# Mutating a minibinder against a Nitrososphaera CBS-domain protein

The target is a putative signal-transduction protein containing cAMP-binding and CBS domains, from Nitrososphaera.

Target sequence (possibly a single domain): MLFCGQIYTYMERAGRAVSLKAGKVADKAFVSMDENTLVADAAKTMYERKECTIIVTRNDPNTRSRIPAGIITERDIIYRIVAQNRGPFKVTLKDIMSAPLITVDSEATAEQALSIMKENDIGRLPVISRKGVIMGLLTMKMLVKRVSIGNAAQAE

Starting binder sequence: SKELQRKTKKLFRLYAEWDESQEEYDKSEDKSKKAEKKNKKRQEEYKLAILKTLHELMQLLGQ

Co-folded model of the target and the binder:
Amino acid sequence: MLFCGQIYTYMERAGRAVSLKAGKVADKAFVSMDENTLVADAAKTMYERKECTIIVTRNDPNTRSRIPAGIITERDIIYRIVAQNRGPFKVTLKDIMSAPLITVDSEATAEQALSIMKENDIGRLPVISRKGVIMGLLTMKMLVKRVSIGNAAQAE
Amino acid sequence: SKELQRKTKKLFRLYAEWDESQEEYDKSEDKSKKAEKKNKKRQEEYKLAILKTLHELMQLLGQ
């Protein structure tokens, strides 16, 4: 796994990082679940979908739209449920999710997204539109891959 | 129960092994495409084993 600082330096030298938009790079096949979902159901979904990360959402009663509320990983369930011997059919995602959610705007550059990841020591960053809609999930791995392809095209 | 304890130990062992296997690859001298592909497959196998074991543990804890 690459360190955030190493990726940031690489993208600065490539020059193409400035032109990449977070919304274009983000994985649109992300998994989201409502904050009132039981942890046991979330763990089942992680296994079935082969996904380690779930974006937790809630309904905004004023706009009737799904808004991002938090994030949870398999690591969170291991340490917050299994290690604590808690009952996963009595605990919801709202109870254990990481919140408030750190996000990036879909029009932000990849450089801005990497800065947020570095500042917060995170490798996964939800991408949100100006209207608050979840556009996708951005990972450090995806940014490195996109920059590497851009460098080959630029011939240096 | 005995089964719950066994799967919990397995889960933490798998998680530790996953971390160690990536560190071993990061420190190795062989970064060929063949070595990278082998490591990528090994990392995926650990991920799936961990997710499977986690799901099974959730079932034991009360489904």

All structures and binding effects described here are predicted by computation; none has been measured.

## Around target Val82 and Arg75

Q: How does Leu11→Tyr, in binder helix 1, compare with the starting design, the initial reference?

A: It is predicted to be deleterious. Leucine rests against target Ile78 and Val82, whereas the tyrosine variant cannot be placed reliably. The larger ring may not fit this nonpolar patch.

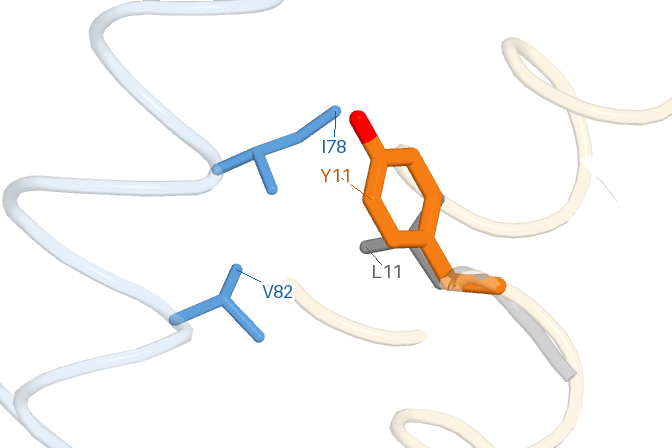
Leu11→Tyr laid onto the reference pose, with the old side chain gray, the new one orange, and target Ile78 and Val82 blue. Dashes in these pictures mark polar contacts in a single prediction; some don't hold up in repeat predictions, and the text doesn't count them.

Q: What does Leu61→Met do near the end of binder helix 2?

A: It gives a large predicted gain and becomes the reference. Leucine touches only target Pro88; methionine also reaches Ile81, Val82 and Asn85, probably because it is longer and more flexible. Binder Tyr15 meanwhile loses its hydrogen bond to target Arg75.

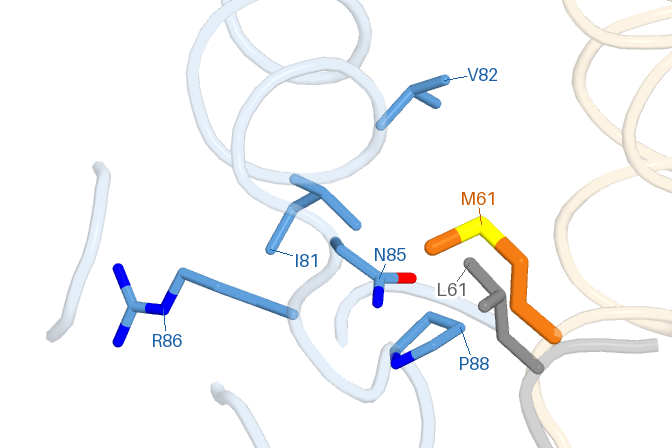
Leu61→Met with target Ile81, Val82, Asn85 and Pro88.

Q: How does Tyr15→Val fare in binder helix 1?

A: It is predicted to be beneficial and is carried forward. Tyrosine hydrogen-bonds to target Glu74 and touches Arg75 and Ile78; valine keeps only Arg75. However, binder Trp18 now meets that arginine and binder Asp19 forms a salt bridge with it, suggesting that the smaller residue makes room for its neighbours.

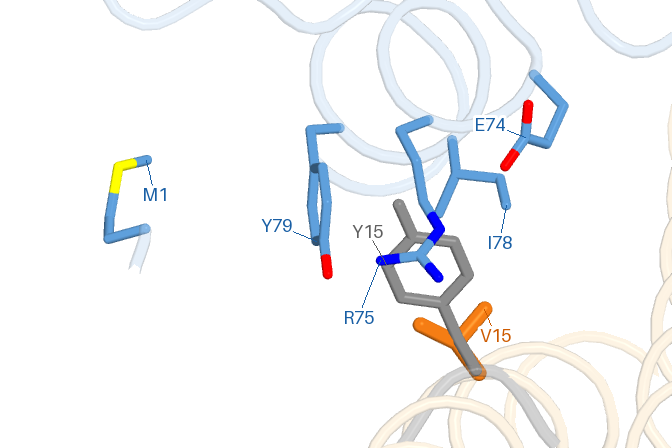
Tyr15→Val with target Glu74, Arg75, Ile78 and Tyr79.

## The centre of the interface

Q: What follows from Leu51→Phe in binder helix 2?

A: The variant scores far below the reference. Leucine nestles among target Met46, Tyr47, Lys50, Cys52 and Glu74. With phenylalanine, no dependable arrangement of the complex emerges, perhaps because the rigid ring is too bulky.

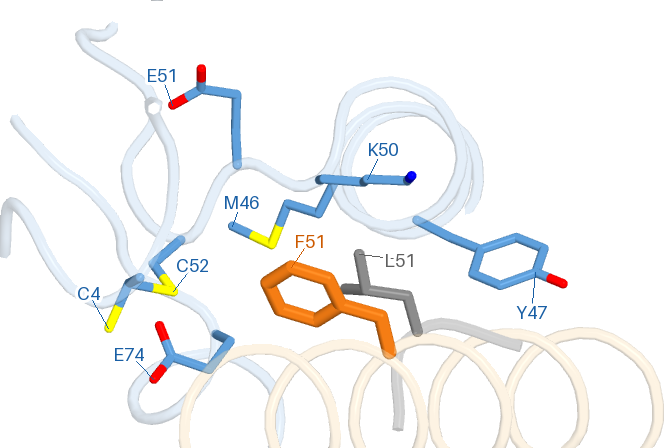
Leu51→Phe with target Met46, Tyr47, Lys50, Cys52 and Glu74.

Q: And Met58→Asn, two turns along the same helix?

A: This is a large predicted loss. Methionine lies among target Ala40, Ile77, Ile81 and Pro88, while the variant's placement is uncertain. A short, polar amide probably fills this hydrophobic pocket poorly.

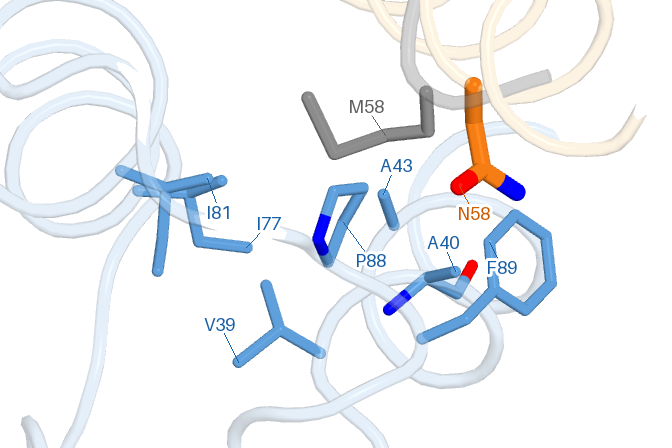
Met58→Asn laid onto the reference pose, with target Ala40, Ile77, Ile81 and Pro88.

Q: What happens with Val15→Ala in binder helix 1?

A: It is predicted to be neutral, so valine stays. A backbone hydrogen bond to target Arg75 replaces valine's packing there, and binder Trp18 trades target Arg75 for Cys52. Either small residue appears to suit the position.

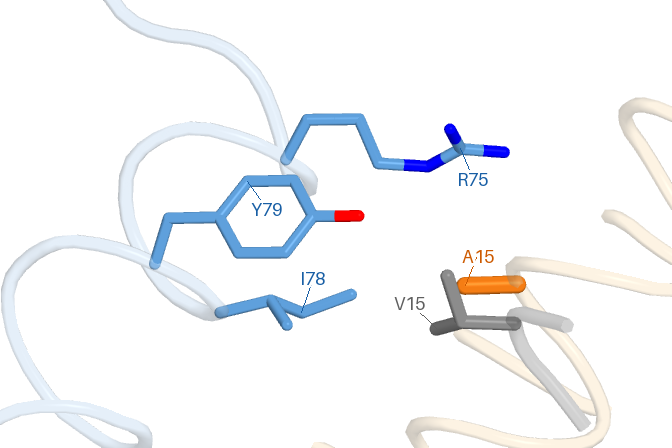
Val15→Ala with target Arg75, Ile78 and Tyr79.

Q: How does Leu51→Arg fare in binder helix 2?

A: It is predicted to be very harmful. Arginine forms a salt bridge with target Glu74 but gives up Met46 and Cys52, and binder Lys47 loses its hydrogen bond to the backbone of target Lys50. The new charge pair apparently cannot replace leucine's fit.

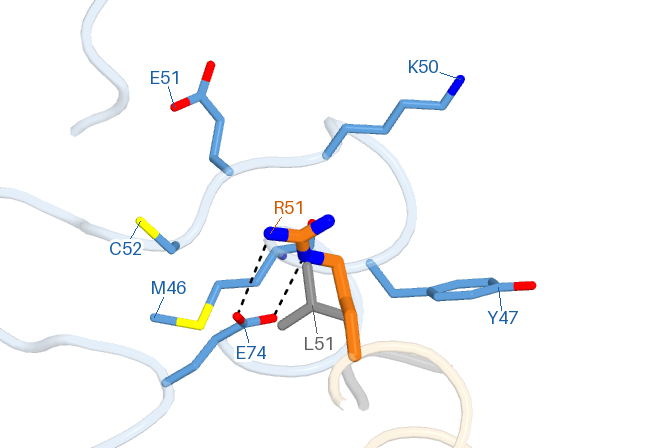
Leu51→Arg with target Met46, Tyr47, Lys50, Cys52 and Glu74.

## Target Arg75 and Lys141

Q: What is the effect of Asp19→Glu, which lengthens an acidic side chain in binder helix 1?

A: It scores far below the reference. Glutamate keeps the salt bridge to target Arg75 and adds packing against it, so the contacts do not explain the loss.

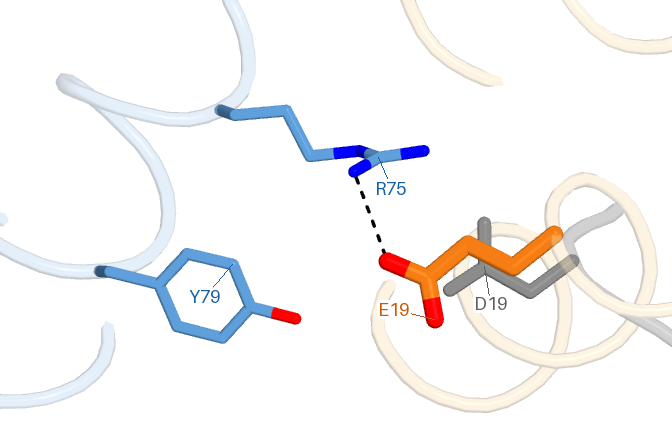
Asp19→Glu with target Arg75 and Tyr79.

Q: What is the effect of Lys40→Asp, a charge reversal in binder helix 2?

A: It is predicted to be helpful, and this variant becomes the reference. Lysine has no lasting target contact, whereas aspartate forms a salt bridge with target Lys141. A possible repulsion between like charges seems to give way to attraction.

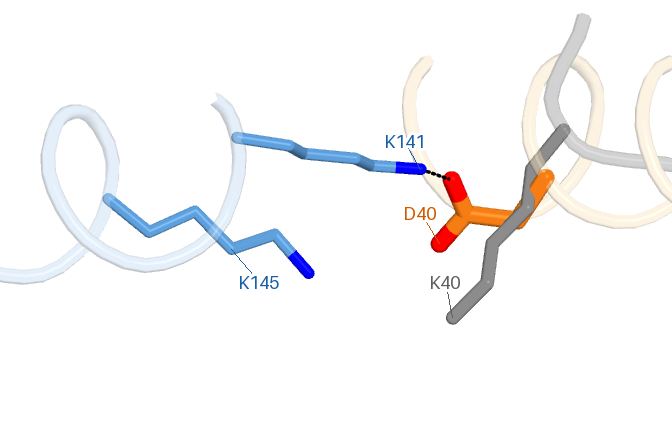
Lys40→Asp with target Lys141 and Lys145.

## The flanks and the binder loop

Q: How does Leu48→Tyr, in binder helix 2, compare?

A: It scores about level with the reference and is not kept. Both residues lie against target Lys50. Tyrosine adds packing and a hydrogen bond with target Tyr47, yet these bring no clear predicted gain.

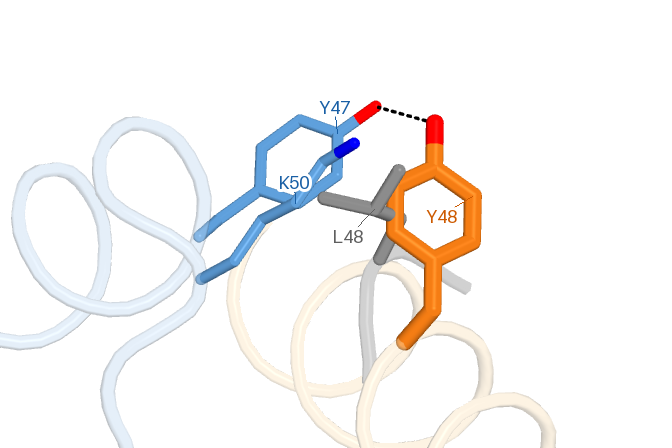
Leu48→Tyr with target Tyr47 and Lys50.

Q: What about Glu29→Asp, in the loop between the binder's helices?

A: The mutation is predicted to be neutral and is left out. Neither acid steadily touches the target, and a new contact between binder Asp26 and target Met1 makes no evident difference.

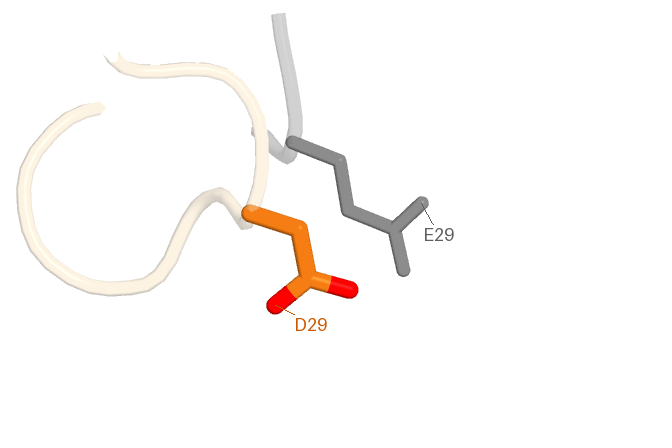
Glu29→Asp, with no target residue near enough to draw.

Q: What does Leu57→Phe do in binder helix 2?

A: It is predicted to be harmless, though it is not adopted. Either side chain meets target Val82. Binder Thr8 gains a contact with that valine, possibly offsetting packing lost by binder Leu54 and Met58.

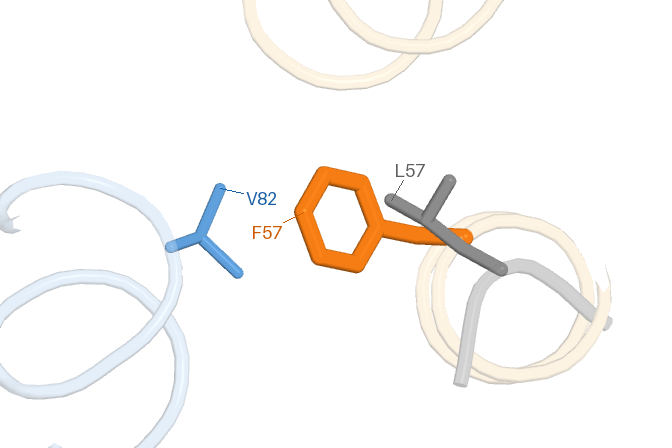
Leu57→Phe with target Val82.

Q: How does Trp18→Tyr fare in binder helix 1?

A: There is little predicted change, and tryptophan remains. It leans on target Cys52 and Arg75, while tyrosine only grazes Arg75. A new contact between binder Glu36 and target Lys145 may compensate, or the larger ring may contribute little.

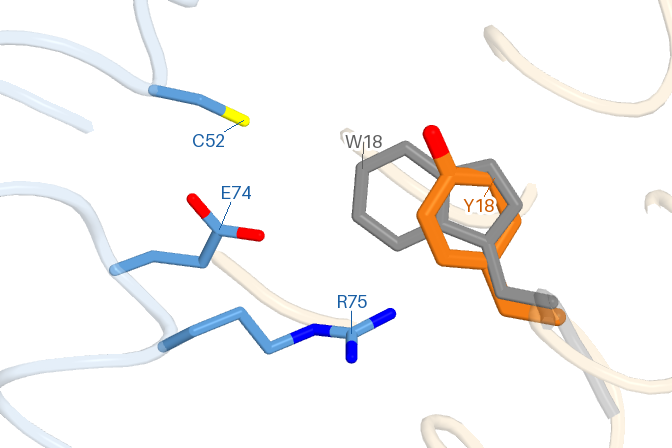
Trp18→Tyr with target Cys52, Glu74 and Arg75.

Q: What follows from Leu57→Val in binder helix 2?

A: It is predicted to be neutral, leaving the reference unchanged. Valine reaches target Val82 as leucine and phenylalanine do, so this position seems to accept nonpolar residues of varied size.

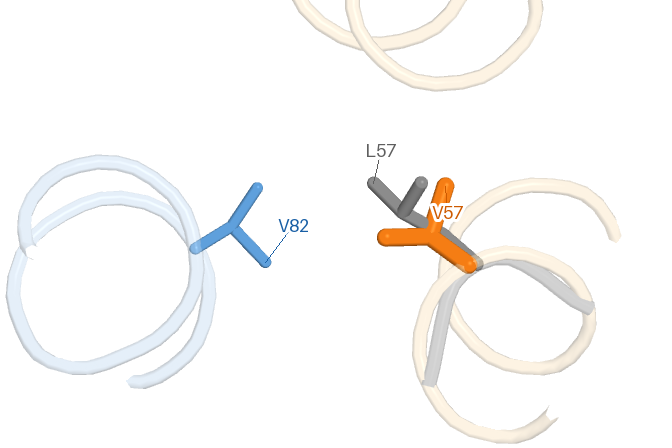
Leu57→Val with target Val82.

## Helix 2 against target Pro88 and Lys50

Q: How does the binder respond to Met61→Gln?

A: The variant scores below the reference. Methionine touches target Val82, Asn85 and Pro88, but glutamine retains only Pro88, and binder Met58 loses target Ile77. The two side chains are similar in length, so methionine's nonpolar character probably matters along with its reach.

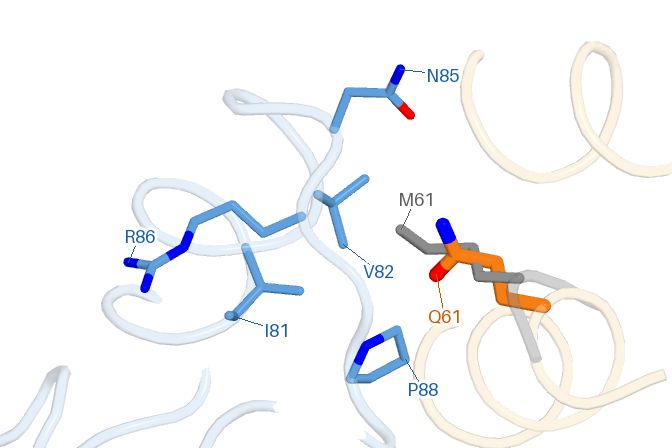
Met61→Gln with target Ile81, Val82, Asn85 and Pro88.

Q: What does Leu51→Arg do now that the binder carries Asp40?

A: It is again a large predicted loss. Arginine pairs with target Glu74 and this time keeps Met46, but still loses Cys52. Target Lys50 also loses its hydrogen bond from binder Lys47 and its contact with binder Leu48, suggesting that the disturbance spreads along the helix.

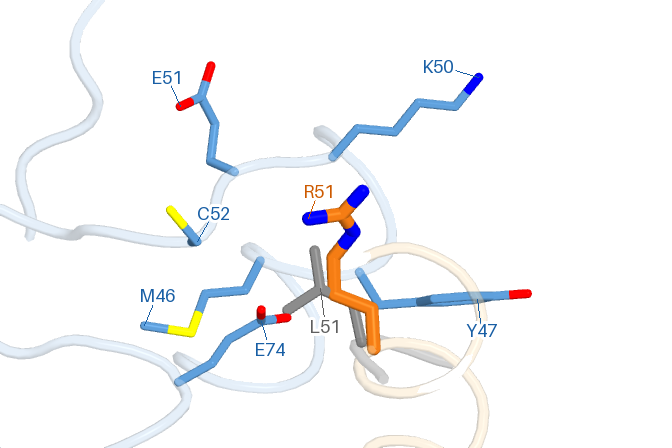
Leu51→Arg with target Met46, Tyr47, Lys50, Cys52 and Glu74.

Q: What about Leu48→Gln, one turn earlier in the binder?

A: It is predicted to be harmful. Glutamine touches target Lys50 just as leucine does, so the contacts give no clear reason. Since tyrosine is tolerated, the position may prefer a broad nonpolar surface against the lysine's hydrocarbon stem.

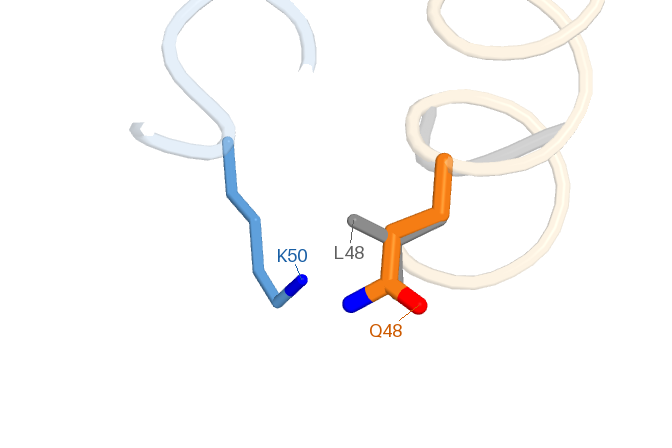
Leu48→Gln with target Lys50.

Q: How does the binder fare with Leu51→Tyr?

A: The mutation is predicted to be strongly deleterious. Tyrosine keeps leucine's partners, adds target Glu51 and Glu74, and hydrogen-bonds to the backbone of target Cys52. Yet binder Lys47 loses target Lys50 and Cys52, and binder Val15 loses target Arg75. Like phenylalanine and arginine, tyrosine may be too large here.

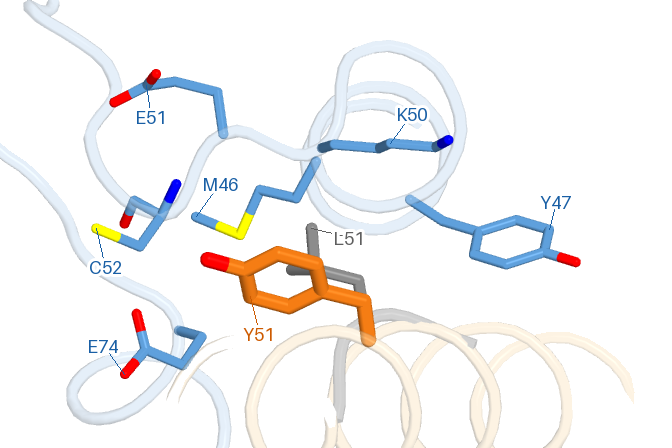
Leu51→Tyr with target Met46, Tyr47, Lys50, Glu51, Cys52 and Glu74.

## The whole interface

The best design carries Tyr15→Val + Lys40→Asp + Leu61→Met and scores far above the start.

Final binder sequence: SKELQRKTKKLFRLVAEWDESQEEYDKSEDKSKKAEKKNDKRQEEYKLAILKTLHELMQLMGQ

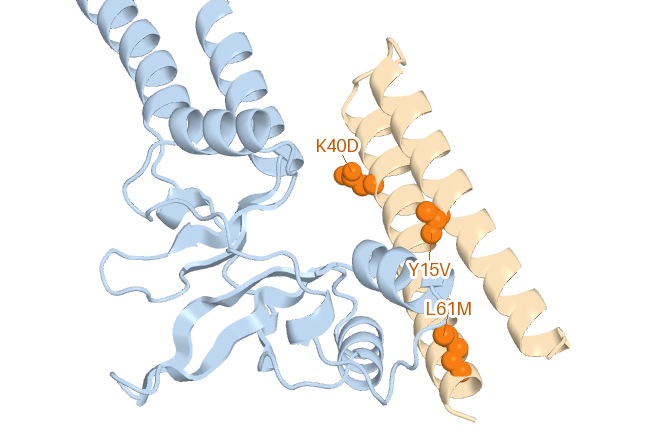
The final complex, with the target pale blue, the binder pale orange and the side chains that differ from the start as orange spheres.

The predictions favor a binder built around well-fitted nonpolar side chains. Binder Leu51 suits the pocket formed by target Met46, Tyr47, Lys50 and Cys52, and binder Met58 suits the one lined by target Ala40, Ile77, Ile81 and Pro88. Binder Met61 extends that packing to target Val82 and Asn85, while binder Leu11 covers target Ile78 and Val82. Binder Phe12, Lys47, Lys52, Leu54 and His55 also make contacts, but no variant tests them directly.

Around this core, the predictions favor aspartates at binder positions 19 and 40, facing target Arg75 and Lys141, a small residue at binder position 15, and leucine or tyrosine at 48. Binder positions 18, 29 and 57 tolerate the substitutions tried. The changes to avoid are larger side chains at 51, tyrosine at 11 or 15, polar amides at 48, 58 or 61, and glutamate at 19, even where they add contacts.